Side-chain substitutions in a minibinder against an SMI1/KNR4 family protein

The target is an SMI1/KNR4 family protein from an unclassified Butyrivibrio, possibly a single domain of it.

Target sequence: MNVFNLINKKYKEKISLQEPLNCDDTLPKELIAILGHSNGIMEIMIHPKTGEMMEIGWIIYPYDEIKKWSSYYQNKYGLSGVVFSDDGAGNPFYLFDGKVYEYDPIDNESELIADSLEEFFRN

The starting design is a 63-residue minibinder: GSIRRTKMGPSREDYAELIVDTERGIVTVKVREGDKITRYPFDLKDLDDAQARVLDIYRERFR

Folding the sequences together gives this model.
């Protein structure tokens, strides 16, 4: 199943798409595929009284942010993996060995969230 | 499944969160400012009011 389609389904038009990016990089194939559809996917909300569109945060980071935050967490905390998003409040989600983890930098602990990126977005 | 959470803020200790519980029919706007946690409950039928509240708080306090 296509992870990009799962994201669209889960967030139901409450997303903002970006220009596609075709990258030839060592990133996980499922991330490369998503970036090929949209270089980052931003969650949005519409204010119900004013109609203002408000950007909430990245569901999927753009390529440059994936590289930036992956290096940041590796250098500062020794985190091995590809940081592709966060929880909207400073806890990164990362891919390692095909599985999705959430990292807590205060306690230096990782929690397994899903066995795949597909499962992470399925519900 | 029945609970959807959307956090928005600069850190683990400073954020607003919209929590929609379709099974119980309630919506909560949670606001964390350091150790202080405030919750504003809404019925699910008032989701628009809850969403306005969380977005107003986010814009005013955390953005």
């Amino acid at each position: 199943m296509n992870v990009f389609n799962l994201i669209n389904k889960k967030y139901k038009e409450k997303i903002s798409l970006q220009e596609p990016l075709n990258c030839d990089d060592t990133l996980p194939k499922e991330l490369i595929a998503i970036l090929g559809h949209s270089n980052g996917i931003m969650e949005i909300m519409i204010h119900p009284k004013t109609g203002e569109m408000m950007e909430i945060g990245w569901i999927i980071y753009p390529y440059d942010e994936i590289k930036k935050w992956s290096s940041y967490y590796q250098n500062k905390y020794g985190l091995s993996g590809v940081v592709f998003s966060d929880d909207g409040a400073g806890n990164p989600f990362y891919l390692f060995d095909g599985k999705v983890y959430e990292y807590d930098p205060i306690d230096n602990e990782s929690e397994l969230i899903a066995d795949s990126l597909e499962e992470f977005f399925r519900n | 499944g029945s609970i959807r959470r959307t956090k928005m803020g600069p850190s683990r200790e400073d954020y607003a969160e919209l929590i929609v519980d379709t099974e119980r029919g309630i919506v909560t706007v949670k606001v964390r400012e350091g150790d202080k946690i405030t919750r504003y409950p809404f019925d699910l039928k008032d989701l628009d009011d809850a969403q306005a509240r969380v977005l107003d708080i986010y814009r005013e306090r955390f953005r």

The site includes target strands and a connecting loop from Glu43 to Ile56, a loop from Asp87 to Asn91, and Asp104 to Ile106. All structures and binding changes here come from computer prediction, not from experiment. Each step alters the incumbent, the best binder design so far.

1. Arginine 12 changes to glutamate and glutamine 51 to leucine. Arg12 hydrogen-bonds backbone to backbone with target Ala89 and contacts Asn91 and Ile106; Gln51 touches target Met45 and Pro48 and bonds to the Ile46 backbone. Per the model, the pair probably boosts affinity, and both are kept. Glu12 retains the Ala89 bond and Ile106 contact but nears the like-charged Asp104, while Leu51 touches only Pro48. Leucine may suit that nonpolar ring, though the contacts do not explain the gain.

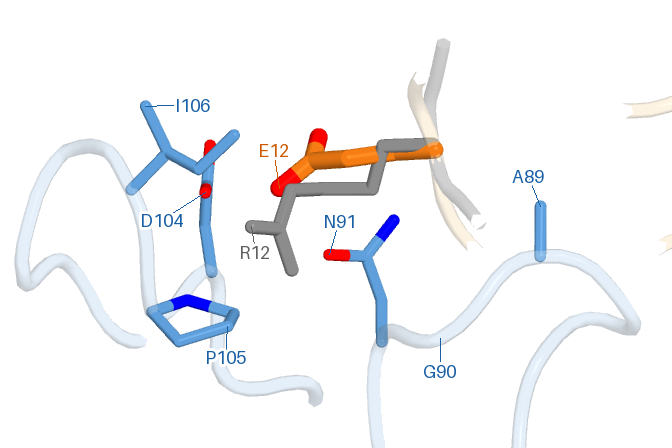
Arginine 12 to glutamate near target Ala89, Asp104 and Ile106, with the old side chain gray, the new orange and the target blue. These views use one predicted model apiece and draw its polar contacts as dashes; only those that persist from model to model count as bonds in the text.

2. Leucine 51, on target Pro48, becomes phenylalanine, and leucine 55, against target Met45, His47 and Met54, becomes tyrosine. Introduced into the incumbent, these substitutions produce a large predicted loss in binding. No reliable complex emerges; the aromatic rings may fit poorly here.

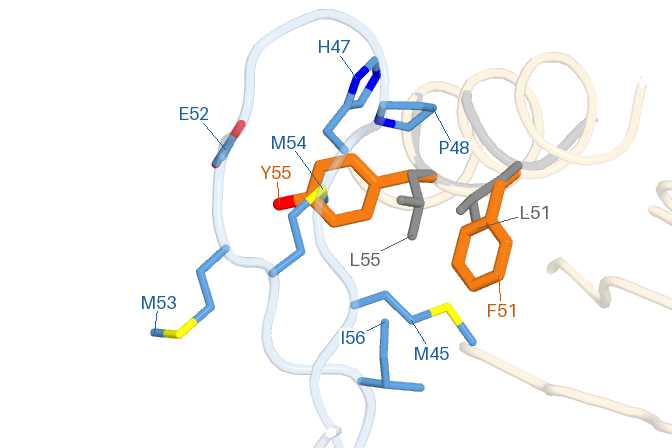
Leucine 51 to phenylalanine and leucine 55 to tyrosine, overlaid on the earlier pose near target Met45, Pro48 and Met54.

3. Lysine 7 changes to arginine and aspartate 48 to glutamate. Lys7 forms a salt bridge with target Asp87 and lies against Gly88 and Ala89; Asp48 touches target Pro48. After these substitutions, predicted affinity is much lower. The binder's placement becomes uncertain although both charges are preserved, suggesting that size or shape matters.

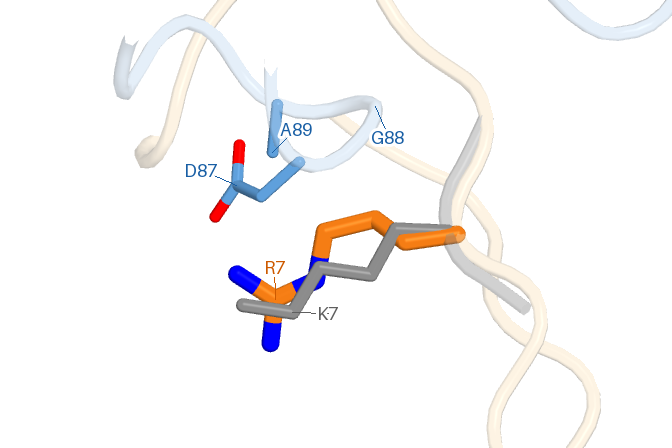
Lysine 7 to arginine, overlaid on the earlier pose beside target Asp87, Gly88 and Ala89.

4. Serine 11, which grazes target Ala89 and Gly90, becomes proline, and leucine 55, on target Met45, His47 and Met54, becomes histidine. The prediction is sharply reduced binding, with no dependable docking. Proline may distort the binder's strand, or polar histidine may sit badly among methionines.

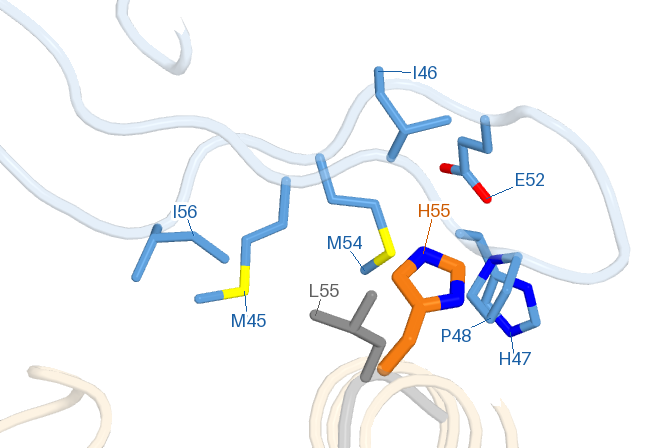
Leucine 55 to histidine, overlaid on the earlier pose near target Met45, His47 and Met54.

5. Threonine 6, touching target Met45, becomes tryptophan, and glutamate 12, by target Ala89, Asp104 and Ile106, becomes glutamine. Relative to the incumbent, the variant is a better predicted binder, and both substitutions carry forward. Trp6 keeps the Met45 contact and hydrogen-bonds to target Glu43. Gln12 adds hydrogen bonds to target Asn91 and Asp104, replacing a likely repulsion. Either or both could account for the gain.

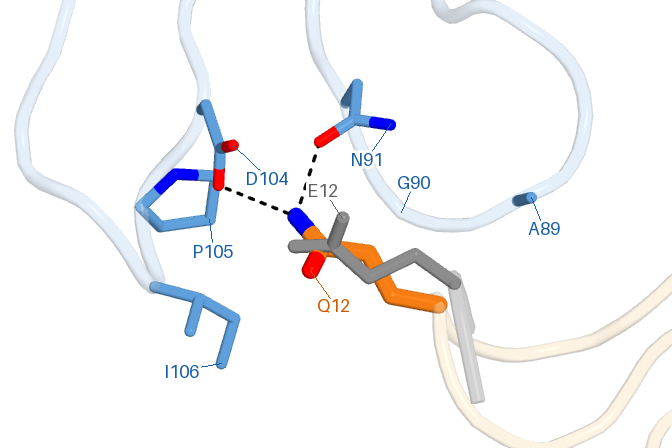
Glutamate 12 to glutamine among target Ala89, Asn91, Asp104 and Ile106.

6. Tryptophan 6, engaging target Glu43 and Met45, changes to asparagine, and tyrosine 15, resting on target Ala89, to valine. Per the model, this probably lowers affinity greatly. The complex cannot be placed with confidence, perhaps because the smaller side chains cover less of the target.

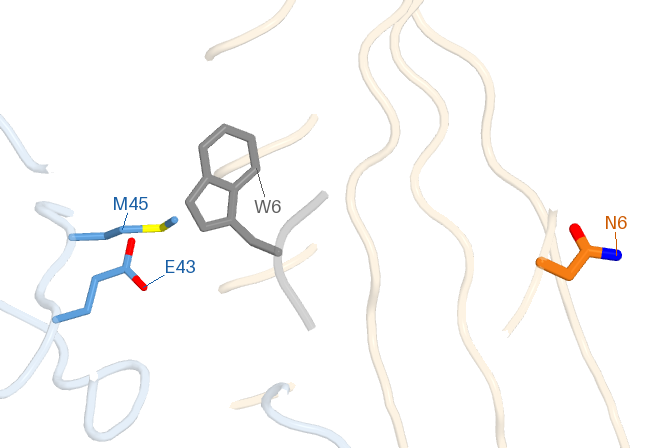
Tryptophan 6 to asparagine, overlaid on the earlier pose beside target Glu43 and Met45.

7. Arginine 59, which pairs with target Glu52 and leans on Met54, becomes asparagine. Introduced into the incumbent, this substitution produces a predicted loss in binding. Asn59 still touches Met54, but it is short and neutral, and the missing salt bridge is the likely cost.

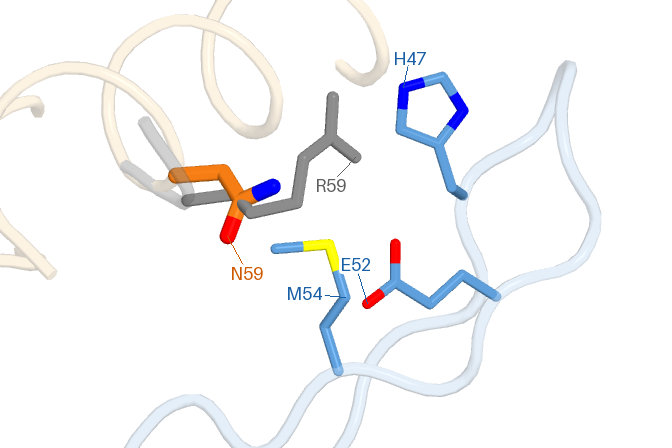
Arginine 59 to asparagine near target His47, Glu52 and Met54.

8. Glycine 9, whose backbone hydrogen-bonds to that of target Gly88, becomes serine. After this substitution, computed affinity is far lower, and no trustworthy pose remains. The close approach of the backbones may leave no room for a side chain.

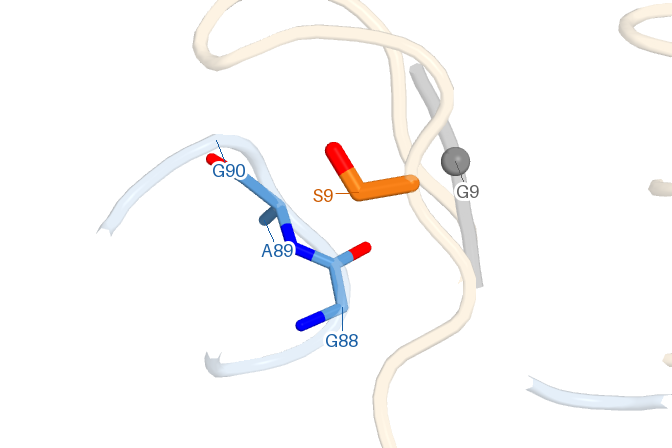
Glycine 9 to serine, overlaid on the earlier pose against target Gly88, Ala89 and Gly90.

9. Serine 11, brushing target Ala89 and Gly90, changes to phenylalanine, and glutamine 12, bonded to target Ala89, Asn91 and Asp104, to lysine. The model calls for much weaker binding. Phe11 makes only glancing contact, and Lys12 gains a salt bridge to Asp104 but loses Asn91. The charge pair apparently cannot offset that loss or the cost of a largely unused aromatic ring.

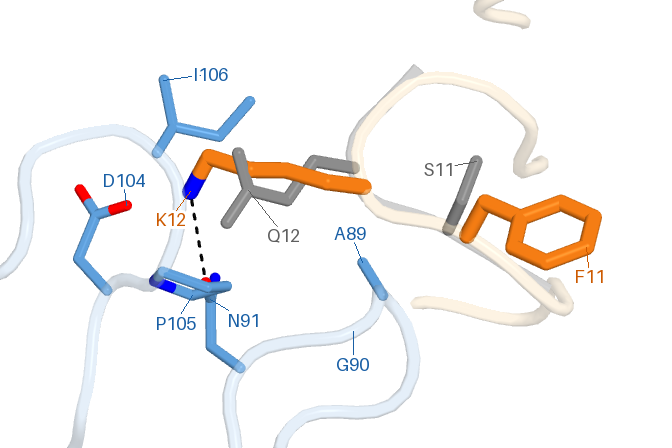
Serine 11 to phenylalanine and glutamine 12 to lysine near target Ala89, Asn91 and Asp104.

10. Glycine 9, bonded to target Gly88, and leucine 55, against target Met45, His47 and Met54, both become alanine. Relative to the incumbent, this is a far poorer predicted binder, with no secure placement. Ala9 may crowd the loop, as proposed for serine, while Ala55 may leave a gap.

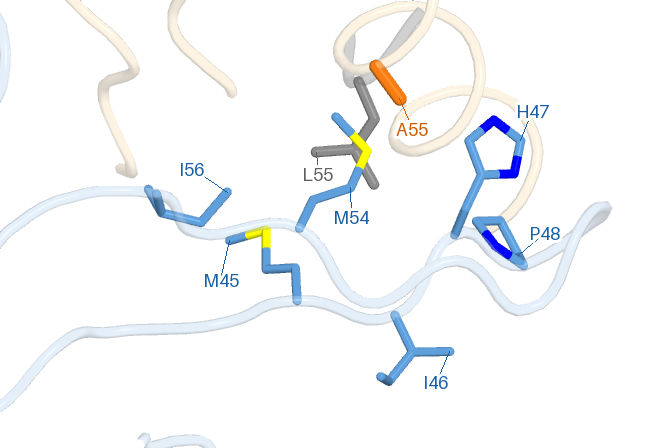
Leucine 55 to alanine, overlaid on the earlier pose near target Met45, His47 and Met54.

11. Lysine 7, the partner of target Asp87, changes to tryptophan, and leucine 51, on target Pro48, to tyrosine. Per the model, affinity probably falls steeply. The binding geometry is unresolved; losing the positive charge or adding bulk at either position could be responsible.

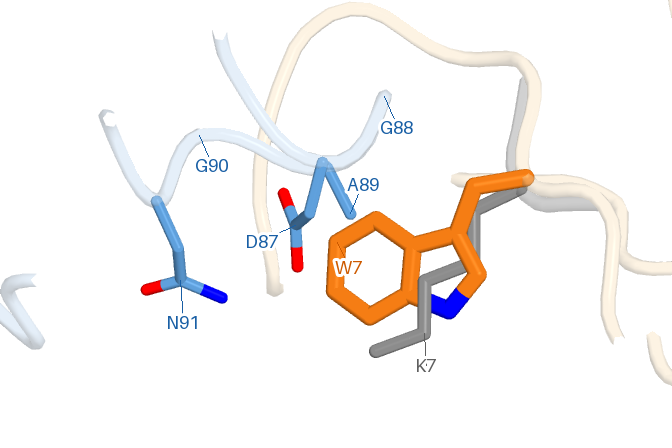
Lysine 7 to tryptophan, overlaid on the earlier pose by target Asp87, Gly88 and Ala89.

12. Leucine 51 becomes tryptophan and leucine 55 methionine; the former touches target Pro48, the latter Met45, His47 and Met54. Introduced into the incumbent, they produce a large computed loss in binding and no convincing complex. Both replacements are hydrophobic, so shape may be the problem.

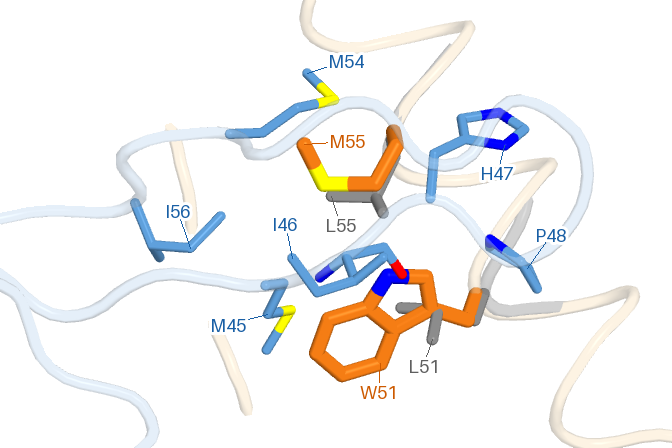
Leucine 51 to tryptophan and leucine 55 to methionine, overlaid on the earlier pose near target Met45, Pro48 and Met54.

13. Aspartate 56, hydrogen-bonded to target His47, becomes alanine. After this substitution, expected affinity is much lower, and the model finds no assured fit. Alanine's side chain cannot make that bond, which may help position the binder's helix.

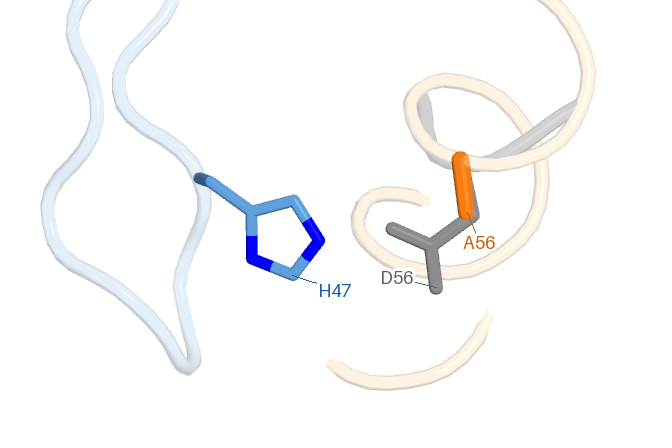
Aspartate 56 to alanine, overlaid on the earlier pose beside target His47.

14. Proline 10, a strand residue without lasting target contact, becomes lysine. The prediction is enhanced binding, and Lys10 joins the incumbent. It only skims target Gly88, but binder Lys7 now also packs against target Asp87, and binder Tyr58 bonds to the backbone of target Glu55. The benefit may be indirect, with the strand settling better once proline's constraint is removed.

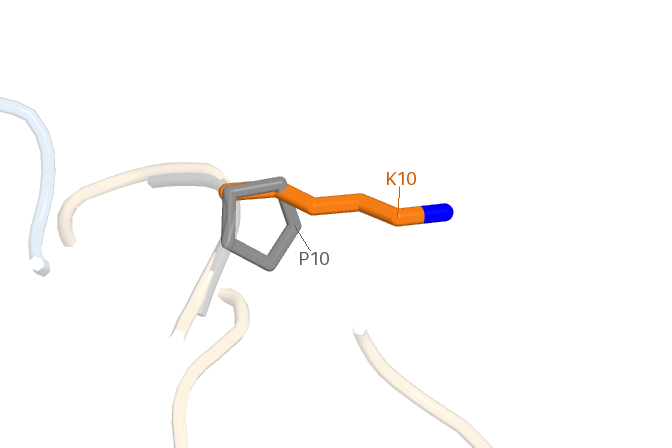
Proline 10 to lysine, with no target residue near enough to be drawn.

15. Methionine 8, on target Ile56, changes to isoleucine, and glutamine 12, bonded to target Ala89, Asn91 and Asp104, to glutamate. Relative to the incumbent, the variant is a much poorer predicted binder. Ile8 still meets Ile56. Glu12 touches more of the loops but trades its side-chain hydrogen bonds for a like charge near Asp104, a plausible cost. Binder Tyr58 also loses its bond.

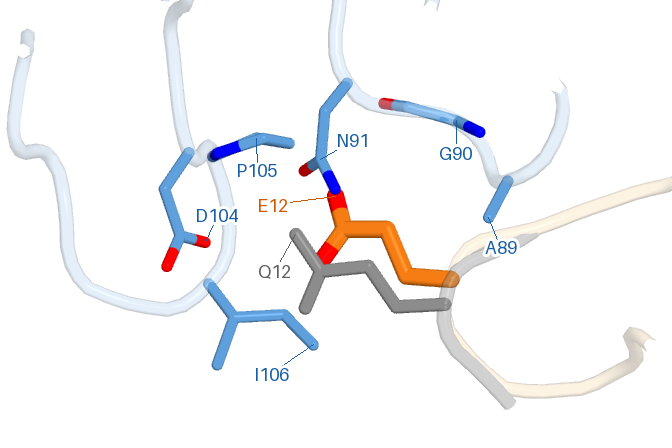
Glutamine 12 to glutamate near target Asn91, Asp104, Pro105 and Ile106.

16. Glutamine 12, with those same bonds, becomes isoleucine, and tyrosine 58, bonded to target Glu55, becomes glycine. Per the model, this probably lowers affinity substantially. Ile12 keeps the backbone bond and contacts target Gly90, Pro105 and Ile106, while Gly58 loses touch with the target. Lost hydrogen bonds or a loosened helix may outweigh a new bond from binder Arg63 to the target's Ile56 backbone.

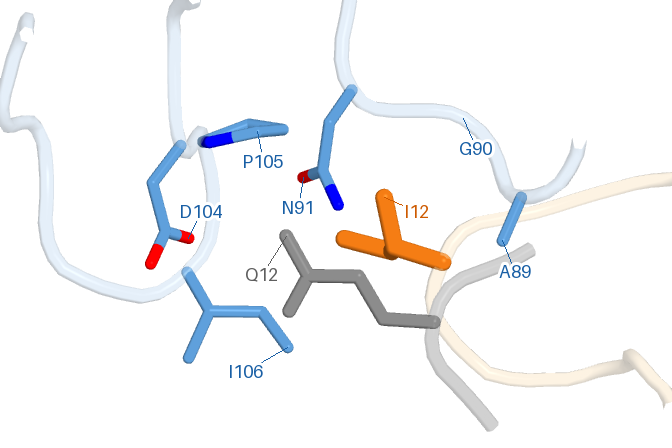
Glutamine 12 to isoleucine near target Gly90, Pro105 and Ile106.

17. Methionine 8 and tyrosine 15, touching target Ile56 and Ala89 respectively, both become leucine. Introduced into the incumbent, the pair produces a large predicted loss in binding. Leu8 keeps its contact, but Leu15 scarcely reaches Ala89. Binder Lys7 no longer packs on target Asp87 and binder Tyr58 loses its bond, suggesting a looser fit overall.

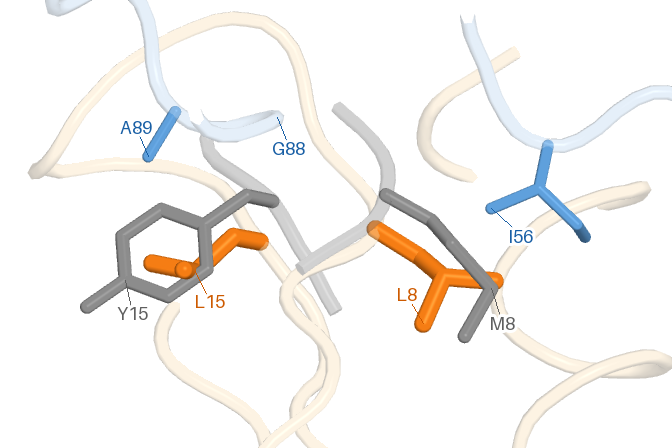
Methionine 8 and tyrosine 15 to leucine near target Ile56, Gly88 and Ala89.

18. Lysine 7, paired with target Asp87, changes to histidine, and aspartate 56, bonded to target His47, to glutamate. After these substitutions, modelled affinity is far lower and the pose is uncertain. Histidine is shorter and mostly neutral, and glutamate may overreach His47.

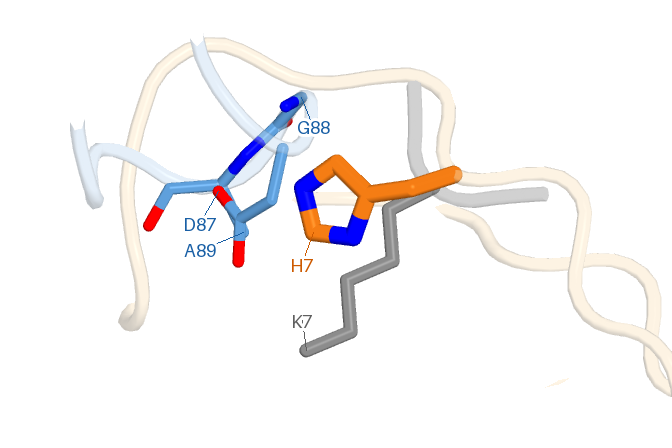
Lysine 7 to histidine, overlaid on the earlier pose beside target Asp87, Gly88 and Ala89.

19. Lysine 7, which bridges to target Asp87 and packs against it, Gly88 and Ala89, becomes arginine, this time alone. The model predicts reduced binding. Arg7 keeps the salt bridge and the Gly88 and Ala89 contacts but not the packing on Asp87, so its broader tip may fit less snugly.

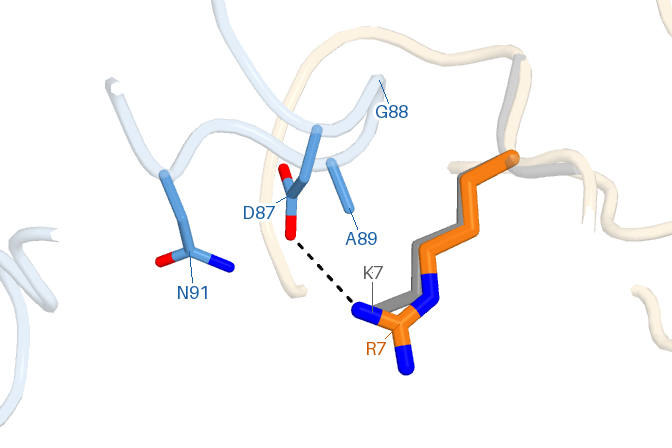
Lysine 7 to arginine near target Asp87, Gly88, Ala89 and Asn91.

The best design is the incumbent from step 14, carrying Trp6, Lys10, Gln12 and Leu51. It is predicted to bind far better than the start, with a confidently modelled interface.

Final sequence: GSIRRWKMGKSQEDYAELIVDTERGIVTVKVREGDKITRYPFDLKDLDDALARVLDIYRERFR

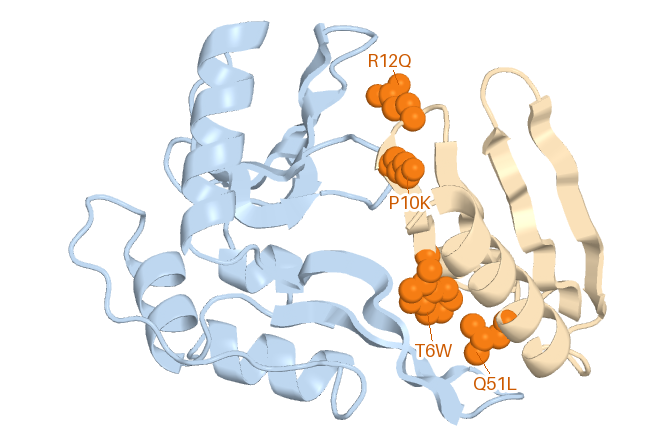
The final complex, target pale blue and binder pale orange, with side chains that differ from the start as orange spheres.

Along the binder's first strand, the predictions favor lysine at 7 for target Asp87, glycine at 9 against target Gly88, and lysine over proline at 10. On the helix, they favor aspartate at 56 for target His47 and arginine at 59 for target Glu52. Single substitutions support each of these choices.

Other preferences are less certain because they rest on paired substitutions: tryptophan at 6 for target Glu43 and Met45, methionine at 8 on target Ile56, and neutral, hydrogen-bonding glutamine at 12 for target Asn91 and Asp104. The same holds for tyrosine at 15 on target Ala89, tyrosine at 58 by target Glu55, and leucines at 51 and 55 over the target's Pro48 and methionines.

The predictions argue against a side chain at binder position 9, removal of the charged partners at 7, 56 and 59 and, more tentatively, aromatic bulk at 51 or 55 and a charge at 12.